The surface covered by the binder lay on a MerR family transcriptional regulator from Bacillota. It combined a helical side, offering a leucine and positively charged arginines, with neighboring strands and a loop that presented aromatic and polar groups.

The target sequence was: MTQYTSGQFAKLANATLRTIRYYDKEGLLKPSFVASNGFRFYNDNDLIKLQQILLFKYLGFSLAEIKSMNLNDVDPLTLSNALFVQKKMVEEKIG

The starting binder was a nanobody (VHH): EVQLVESGGGLVQAGGSLRLSCVASGITVEDDQLAWYRQPPGNERDWVATIVGDNLYYADSVKGRFTVSRDNAKNTLYLQMNSLEPEDTATYYCWDHDDGIWGQGTLVTVSS

Structure prediction before any mutation:
């Protein structure tokens, strides 16, 4: 049951800290825990959710559309496989 | 590498004010979860205030007297301390929660 700071979490997902803070602010991805002194922490389940968000952004969905999808119901293994395939396709397109 | 350098500490009379500065390098103060802590002589380090994005958090003992802020252009975190009391005497530290880095501290002494 690993907890990550926002900075550690961003690094794990190859995302910026600004992106993580923005998703928290907009309600797209909230930290699993906010301490009484205001520090934010994320866990491994949150990492799966972030990967889902990033995949749908790559596919061209708006943040509003992604927010409406209720990502909690998506099978994580299926999403991870789809993300891997999409990432490979994008890498080949770029070159 | 991340570095935090505090300054602005000194001797001040009760009821006075001080502004502490924490100049950061290796991070962008706008993005990180940043906080002030203080360590009174002979005691443990206590949390004082946190700034995360637009959210501000304060320990009950300083609420209404201290204000945390930042200047993004100077990459600097501030702690404005008003209505200082002898109990505020401590070494004040800047903390970057995302990288786990402390500054070296700046001593504030409040005399009666």
């Amino acid at each position: 049951m690993t907890q990550y700071t926002s900075g550690q979490f961003a690094k794990l997902a190859n995302a910026t800290l600004r992106t993580i803070r923005y998703y928290d602010k907009e309600g797209l991805l909230k930290p699993s825990f906010v301490a009484s002194n205001g520090f934010r922490f994320y866990n491994d389940n949150d990492l799966i959710k972030l990967q889902q968000i990033l995949l749908f952004k790559y596919l061209g969905f708006s943040l509003a559309e992604i927010k409406s999808m209720n990502l909690n119901d998506v099978d994580p293994l299926t999403l991870s496989n789809a993300l891997f395939v999409q990432k490979k396709m994008v890498e080949e397109k770029i070159g | 590498e991340v570095q935090l350098v505090e300054s602005g500490g000194g001797l001040v009379q009760a009821g006075g004010s001080l502004r502490l500065s924490c100049v950061a390098s290796g991070i962008t103060v706008e993005d990180d979860q940043l906080a002030w802590y203080r360590q009174p002589p002979g005691n443990e380090r206590d949390w004082v205030a946190t700034i995360v994005g637009d959210n501000l958090y304060y320990a009950d003992s300083v609420k209404g007297r201290f204000t945390v802020s930042r200047d993004n252009a100077k990459n600097t975190l501030y702690l404005q301390m008003n209505s200082l009391e002898p109990e505020d005497t401590a070494t004040y530290y800047c903390w970057d929660h995302d990288d786990g880095i402390w500054g070296q501290g700046t001593l504030v002494t409040v005399s009666s």

Residues were numbered sequentially along each chain, not by an antibody scheme. All structures and binding outcomes here were computer predictions, not measurements. Each variant was built on the best design so far, called the template, and compared with it.

The first edit was Q33R, in the binder's CDR1. The glutamine had hydrogen-bonded to target S6 and the backbone of R40, while lying against F39 and R40. Compared with the template, the variant showed a large loss of predicted affinity. It had no reliable pose. A longer, positive side chain probably could not reproduce those bonds so close to a target arginine.

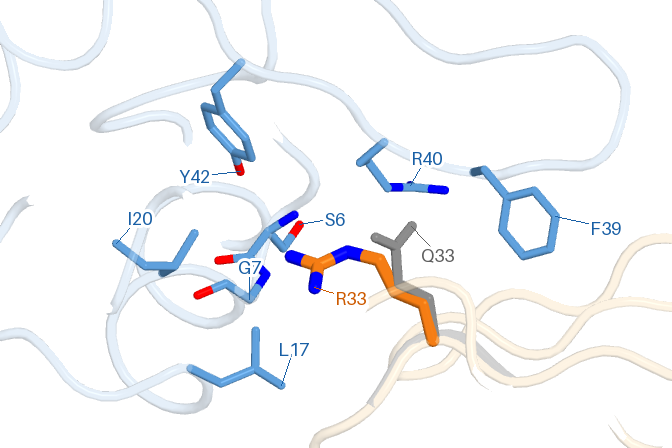
Q33R laid onto the earlier design's pose near target S6, F39 and R40, with the old side chain gray, the new one orange and target residues blue. Throughout, dashed lines are the polar contacts of just the one model drawn; some don't hold up in repeat predictions, and the text doesn't count them.

The next variant combined A35W in CDR1 with T50I and D54Y in CDR2. Binder A35 and T50 had both touched target F39, T50 also hydrogen-bonded to the backbone of N37, and D54 had no lasting contact. Predicted affinity decreased sharply. No dependable pose emerged. Tryptophan may have crowded F39, and isoleucine lacked threonine's hydroxyl, but the effects could not be separated.

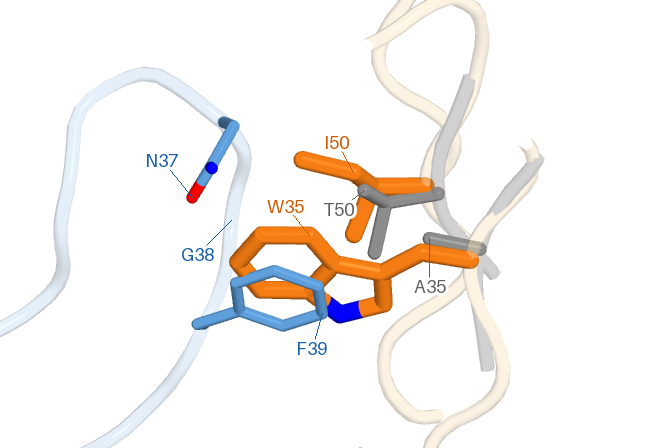
A35W and T50I laid onto the earlier design's pose, beside target N37, G38 and F39.

T50R and V52A changed two CDR2 residues: the threonine bonded to target N37 and a valine resting against R40. The modelled association was much weaker than in the template, and the binder could not be placed with confidence. Arginine plausibly overfilled the threonine's space, while alanine offered R40 less surface.

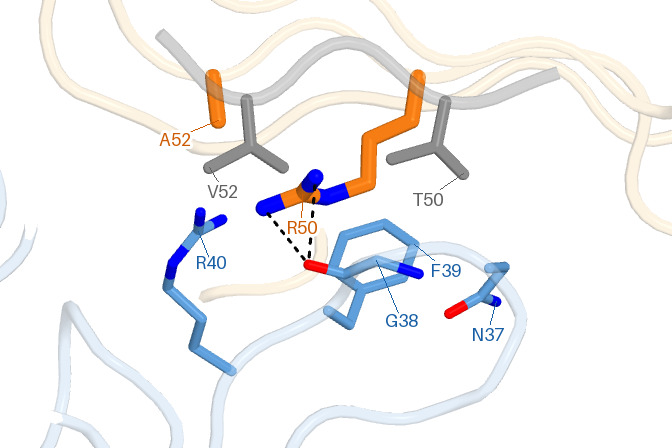
T50R and V52A with target N37, G38, F39 and R40.

G53A and Y57W in CDR2 came with D98N in CDR3. Binder G53 had no regular partner, whereas Y57 lay against target N37 and G38 and hydrogen-bonded to R40. D98 bonded to the backbone of S6 and G7 and touched L17. This binder showed a large loss of computed affinity relative to the template. Its pose was uncertain. Removing the tyrosine hydroxyl or the aspartate charge could have contributed, since a carboxylate suits exposed backbone NH groups near the start of a helix.

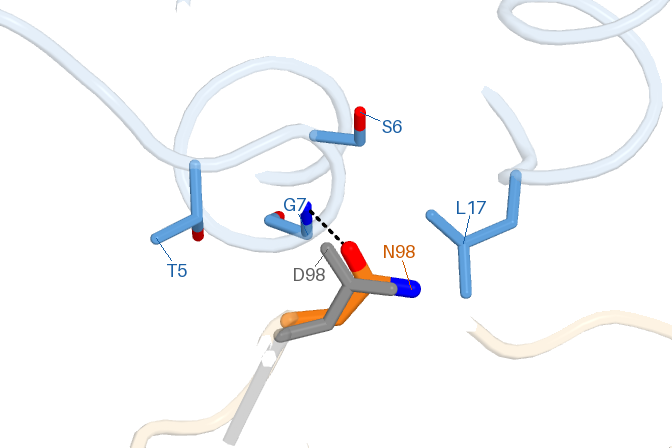
D98N with target T5, S6, G7 and L17.

E30D and A35R in CDR1 were joined by D99S in CDR3. Binder E30 had no stable contact, A35 touched target F39, and D99 only grazed K11. The variant's predicted affinity fell steeply, and no convincing pose remained. Both variants that enlarged position 35 had now fared badly, suggesting little room beside F39, although each carried other edits.

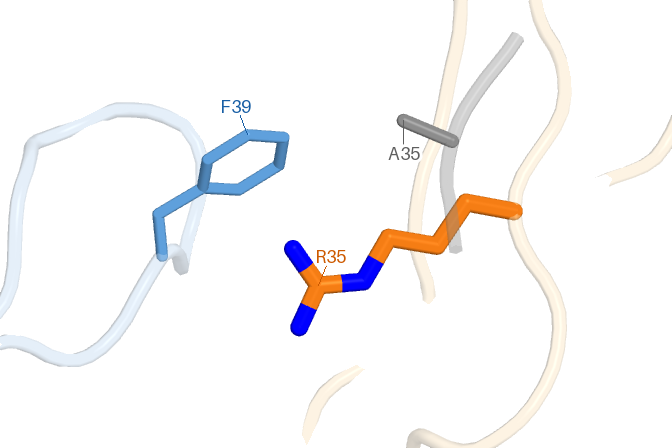
A35R beside target F39.

D32H replaced a CDR1 aspartate that rested against target L17. Binding was predicted to be stronger than in the template. The histidine touched the same leucine, so the contacts alone did not explain the gain, though a largely neutral ring may have been a better neighbor for a hydrocarbon side chain. This variant became the template.

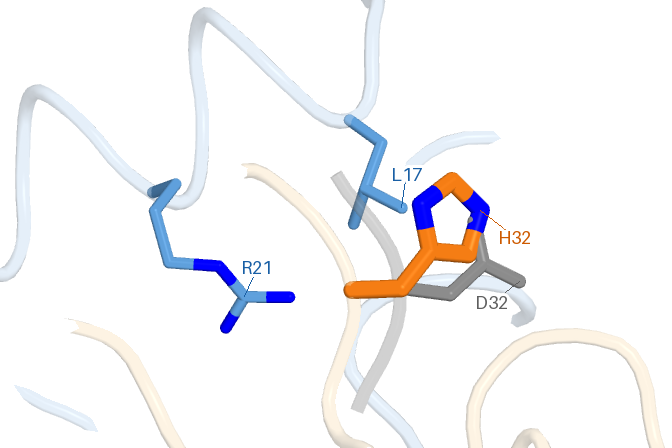
D32H with target L17 and R21.

W95Y, H97I and D98G reworked CDR3. Binder W95 had leaned on target F39, and H97 on T5, F39 and F41. D98 held the S6 and G7 backbone and, in this template, formed a salt bridge with R21. The variant showed a large loss of predicted affinity. No trustworthy pose was found. Glycine removed the whole carboxylate, a plausible cause, but the other edits could not be judged separately.

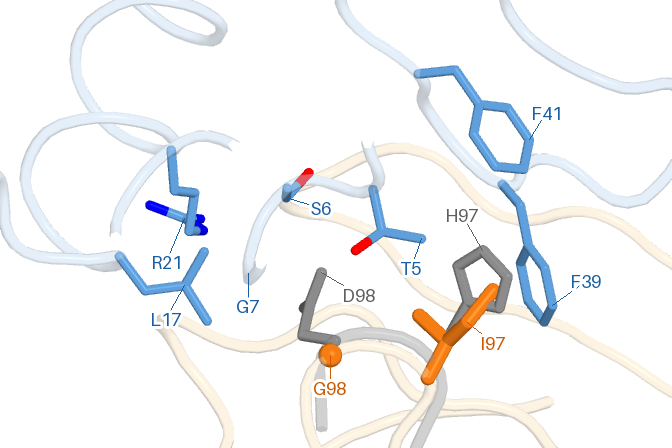
D98G and H97I with target T5, S6, G7, L17, R21, F39 and F41.

T28D in CDR1 was paired with H97L in CDR3. The threonine had only brushed target R18, and the histidine sat against T5, F39 and F41. Computed affinity increased. D28 formed a salt bridge with R18, and L97 kept the histidine's partners. Binder D31 also gained contact with target L17, and V52 with R21. Charge pairing and a more hydrophobic residue against the phenylalanines could each have helped. Both edits entered the template.

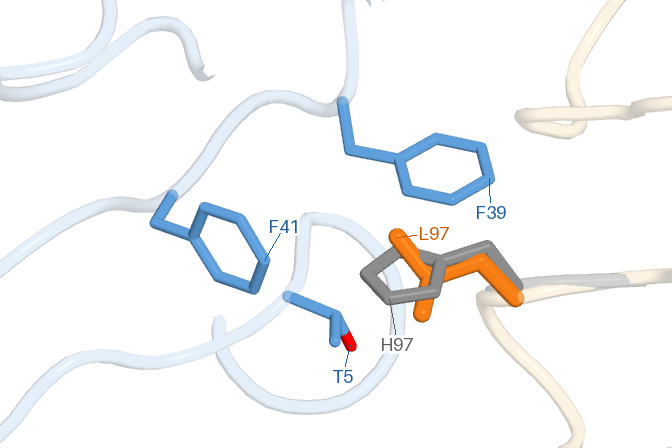
H97L with target T5, F39 and F41.

V52A was then tested alone, shortening the CDR2 valine that now touched target R21 and R40. The modelled interaction was weaker than in the template. Alanine only skimmed G38 and R40. Elsewhere, binder D31 gained a salt bridge with R21, and D98 lost its packing against S6. Valine's extra carbons probably supplied useful contact with the long arginine side chains.

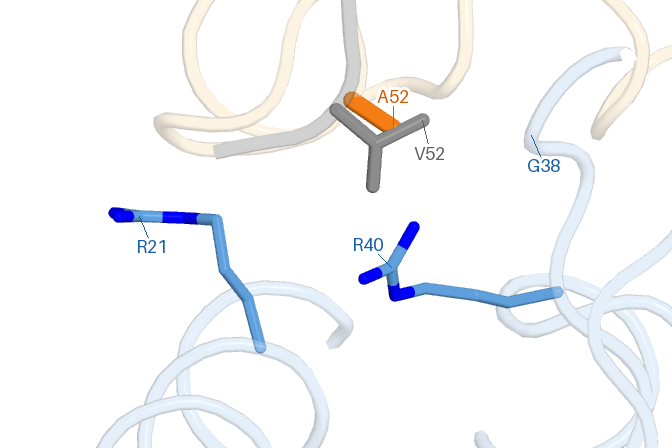
V52A with target R21, G38 and R40.

N55G removed a CDR2 side chain that had made only glancing contact with target R40. Compared with the template, this binder showed essentially no change in predicted affinity. Glycine had no consistent target contact, and binder V52 lost touch with R21. The asparagine side chain apparently contributed little. The template stayed as it was.

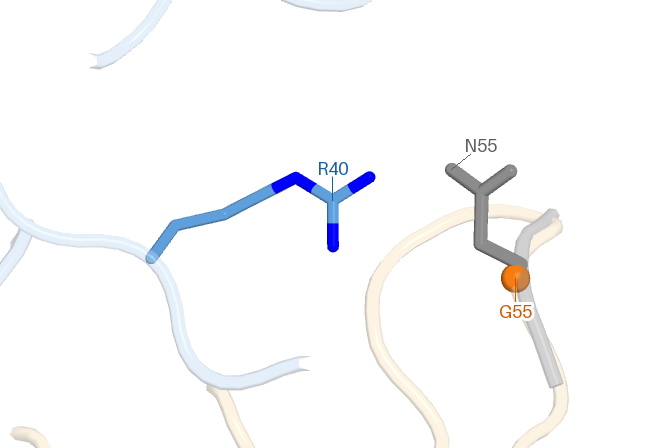
N55G near target R40.

N55D, Y57F and L97M came together. Binder N55 had grazed target R40, Y57 had hydrogen-bonded to it, and L97 had lain against T5, F39 and F41. Predicted affinity decreased greatly. D55 gained a salt bridge with R40, and M97 kept the leucine's partners. F57 still touched N37 and G38 but, lacking a hydroxyl, lost the bond to R40. That loss may have mattered, as may methionine's different shape, and the new salt bridge did not rescue the combination.

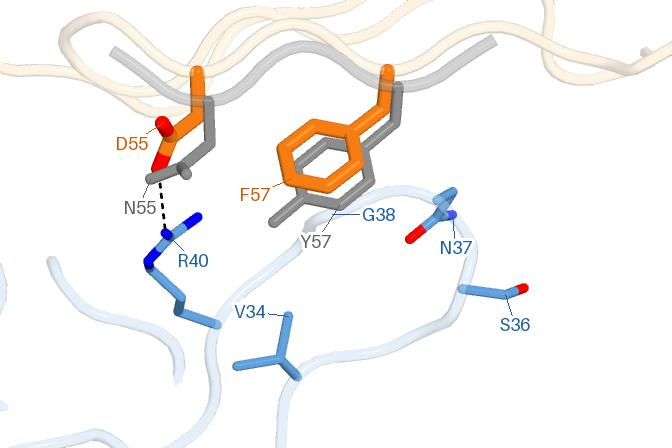
Y57F and N55D with target V34, S36, N37, G38 and R40.

D31E, V52N and D98N affected all three CDRs. Binder D31 had touched target L17 and formed a salt bridge with R18, V52 met R21 and R40, and D98 gripped the S6 and G7 backbone. Binding was predicted to be far weaker than in the template. The model gave no firm pose. D98N had appeared in an earlier poor variant, which raised suspicion without isolating it.

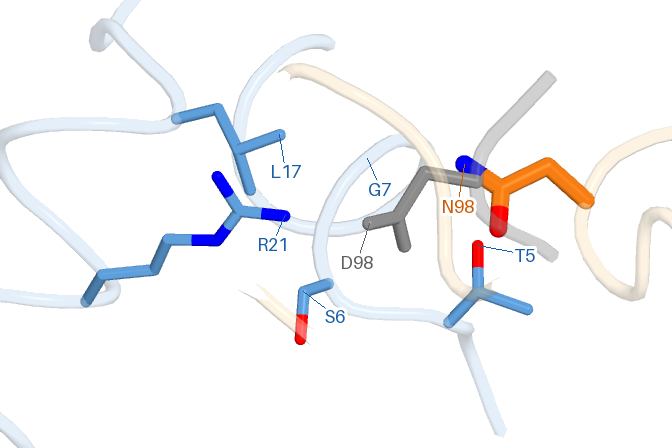
D98N with target T5, S6, G7, L17 and R21.

N55P placed proline at the CDR2 position that lightly touched target R40. Against the template, it showed a loss of computed affinity. Proline made the same faint contact, so the interface offered no explanation. Because glycine had been tolerated, proline's rigid backbone may have strained the loop.

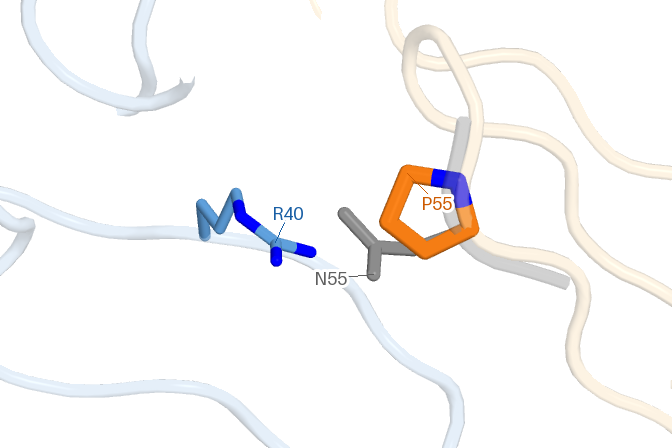
N55P near target R40.

T50V and D98H replaced binder residues that hydrogen-bonded to the target backbone, T50 at N37 and D98 at S6 and G7. The variant's predicted affinity dropped sharply, with no credible pose. Valine matched threonine's shape but lacked its hydroxyl, and histidine was a bulky substitute for a carboxylate. Either could have disrupted a backbone bond.

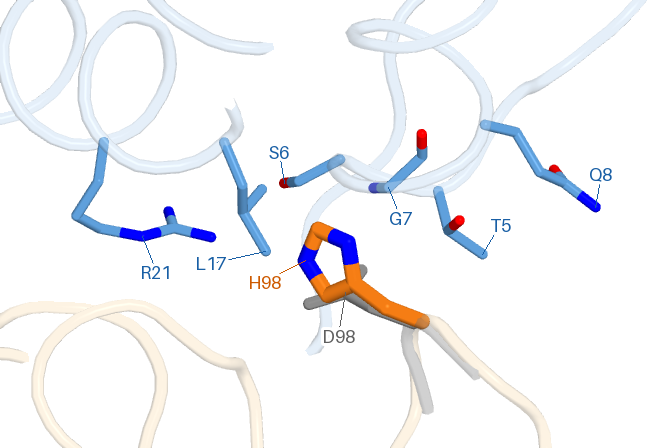
D98H laid onto the earlier design's pose, with target S6, G7, L17 and R21.

L97I, D99T and G100P altered CDR3. The leucine had contacted target T5, F39 and F41, while binder D99 and G100 had no persistent partners. The modelled association was stronger than in the template. I97 kept the same neighbors, and T99 and P100 made no steady contact, leaving the gain unexplained by contacts. Isoleucine may have fitted better, or the loop may have become stiffer. Its presence here also suggested that isoleucine alone had not caused the earlier CDR3 loss. All three edits were carried forward.

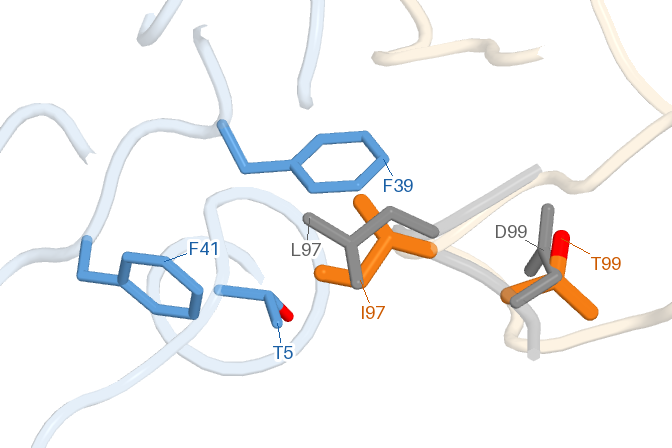
L97I and D99T with target T5, F39 and F41.

D31N and V52I were conservative in shape. Binder D31 had touched target L17 and paired with R18, and V52 had rested on R40. This binder showed a loss of predicted affinity relative to the template. N31 kept its packing but lost the salt bridge, and binder D28 lost its own bridge to R18. I52 reached R21 and F39 as well as R40. Weaker charge pairing probably outweighed any benefit from that broader contact, although neither edit was tested alone.

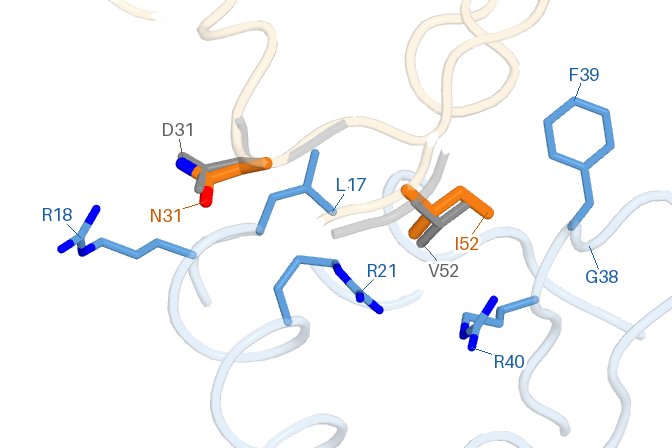
D31N and V52I with target L17, R18, R21, F39 and R40.

D28R and I97V changed the CDR1 aspartate paired with target R18 and the CDR3 isoleucine touching T5, F39 and F41. Computed affinity decreased greatly. R28 put a positive charge close to R18, while the shorter V97 reached only F39. Repulsion and lost packing were both likely contributors.

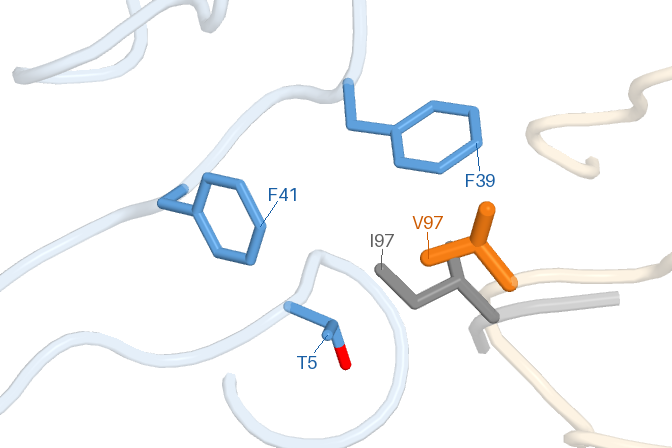
I97V with target T5, F39 and F41.

D31S, N55E and D98L replaced the binder's D31 beside target L17 and R18, N55 at the edge of R40, and D98 at the S6 and G7 backbone. Binding was predicted to be much weaker than in the template. No pose was secure. Serine could not form the salt bridge, and leucine's side chain could not accept hydrogen bonds, so both losses may have counted.

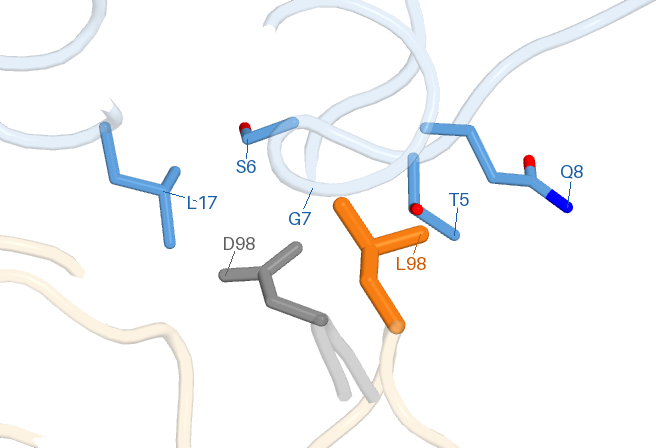
D98L laid onto the earlier design's pose, with target S6, G7, Q8 and L17.

The best design carried T28D, D32H, H97I, D99T and G100P. It had a confidently modelled interface and was predicted to bind far better than the starting nanobody.

Its sequence was: EVQLVESGGGLVQAGGSLRLSCVASGIDVEDHQLAWYRQPPGNERDWVATIVGDNLYYADSVKGRFTVSRDNAKNTLYLQMNSLEPEDTATYYCWDIDTPIWGQGTLVTVSS

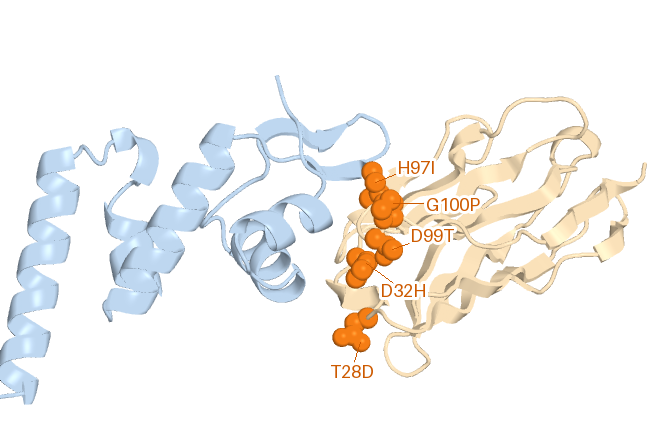
The whole final complex, with the target pale blue, the binder pale orange and side chains that differ from the start as orange spheres.

For this target, the predictions favored acidic CDR1 residues around R18, which formed salt bridges with binder D28, E30 and D31 in the final model. Target L17 was better served by histidine than aspartate at binder position 32. The patch of T5, F39 and F41 suited a branched hydrophobic residue at 97, long enough to span it, with W95 and a small A35 also meeting F39. Valine at 52 supported target R40 better than alanine.

The predictions also favored keeping the binder's polar contacts: Q33 to S6 and R40, T50 to the N37 backbone, Y57 to R40, and D98 to the S6 and G7 backbone. Every variant that replaced one of these fared far worse, though only Q33 was changed alone. The choices to avoid were arginine at 33 and proline at 55 and, on the less certain evidence of combined edits, positive charge near R18, loss of the charge at 31, and bulky side chains at 35 or 50.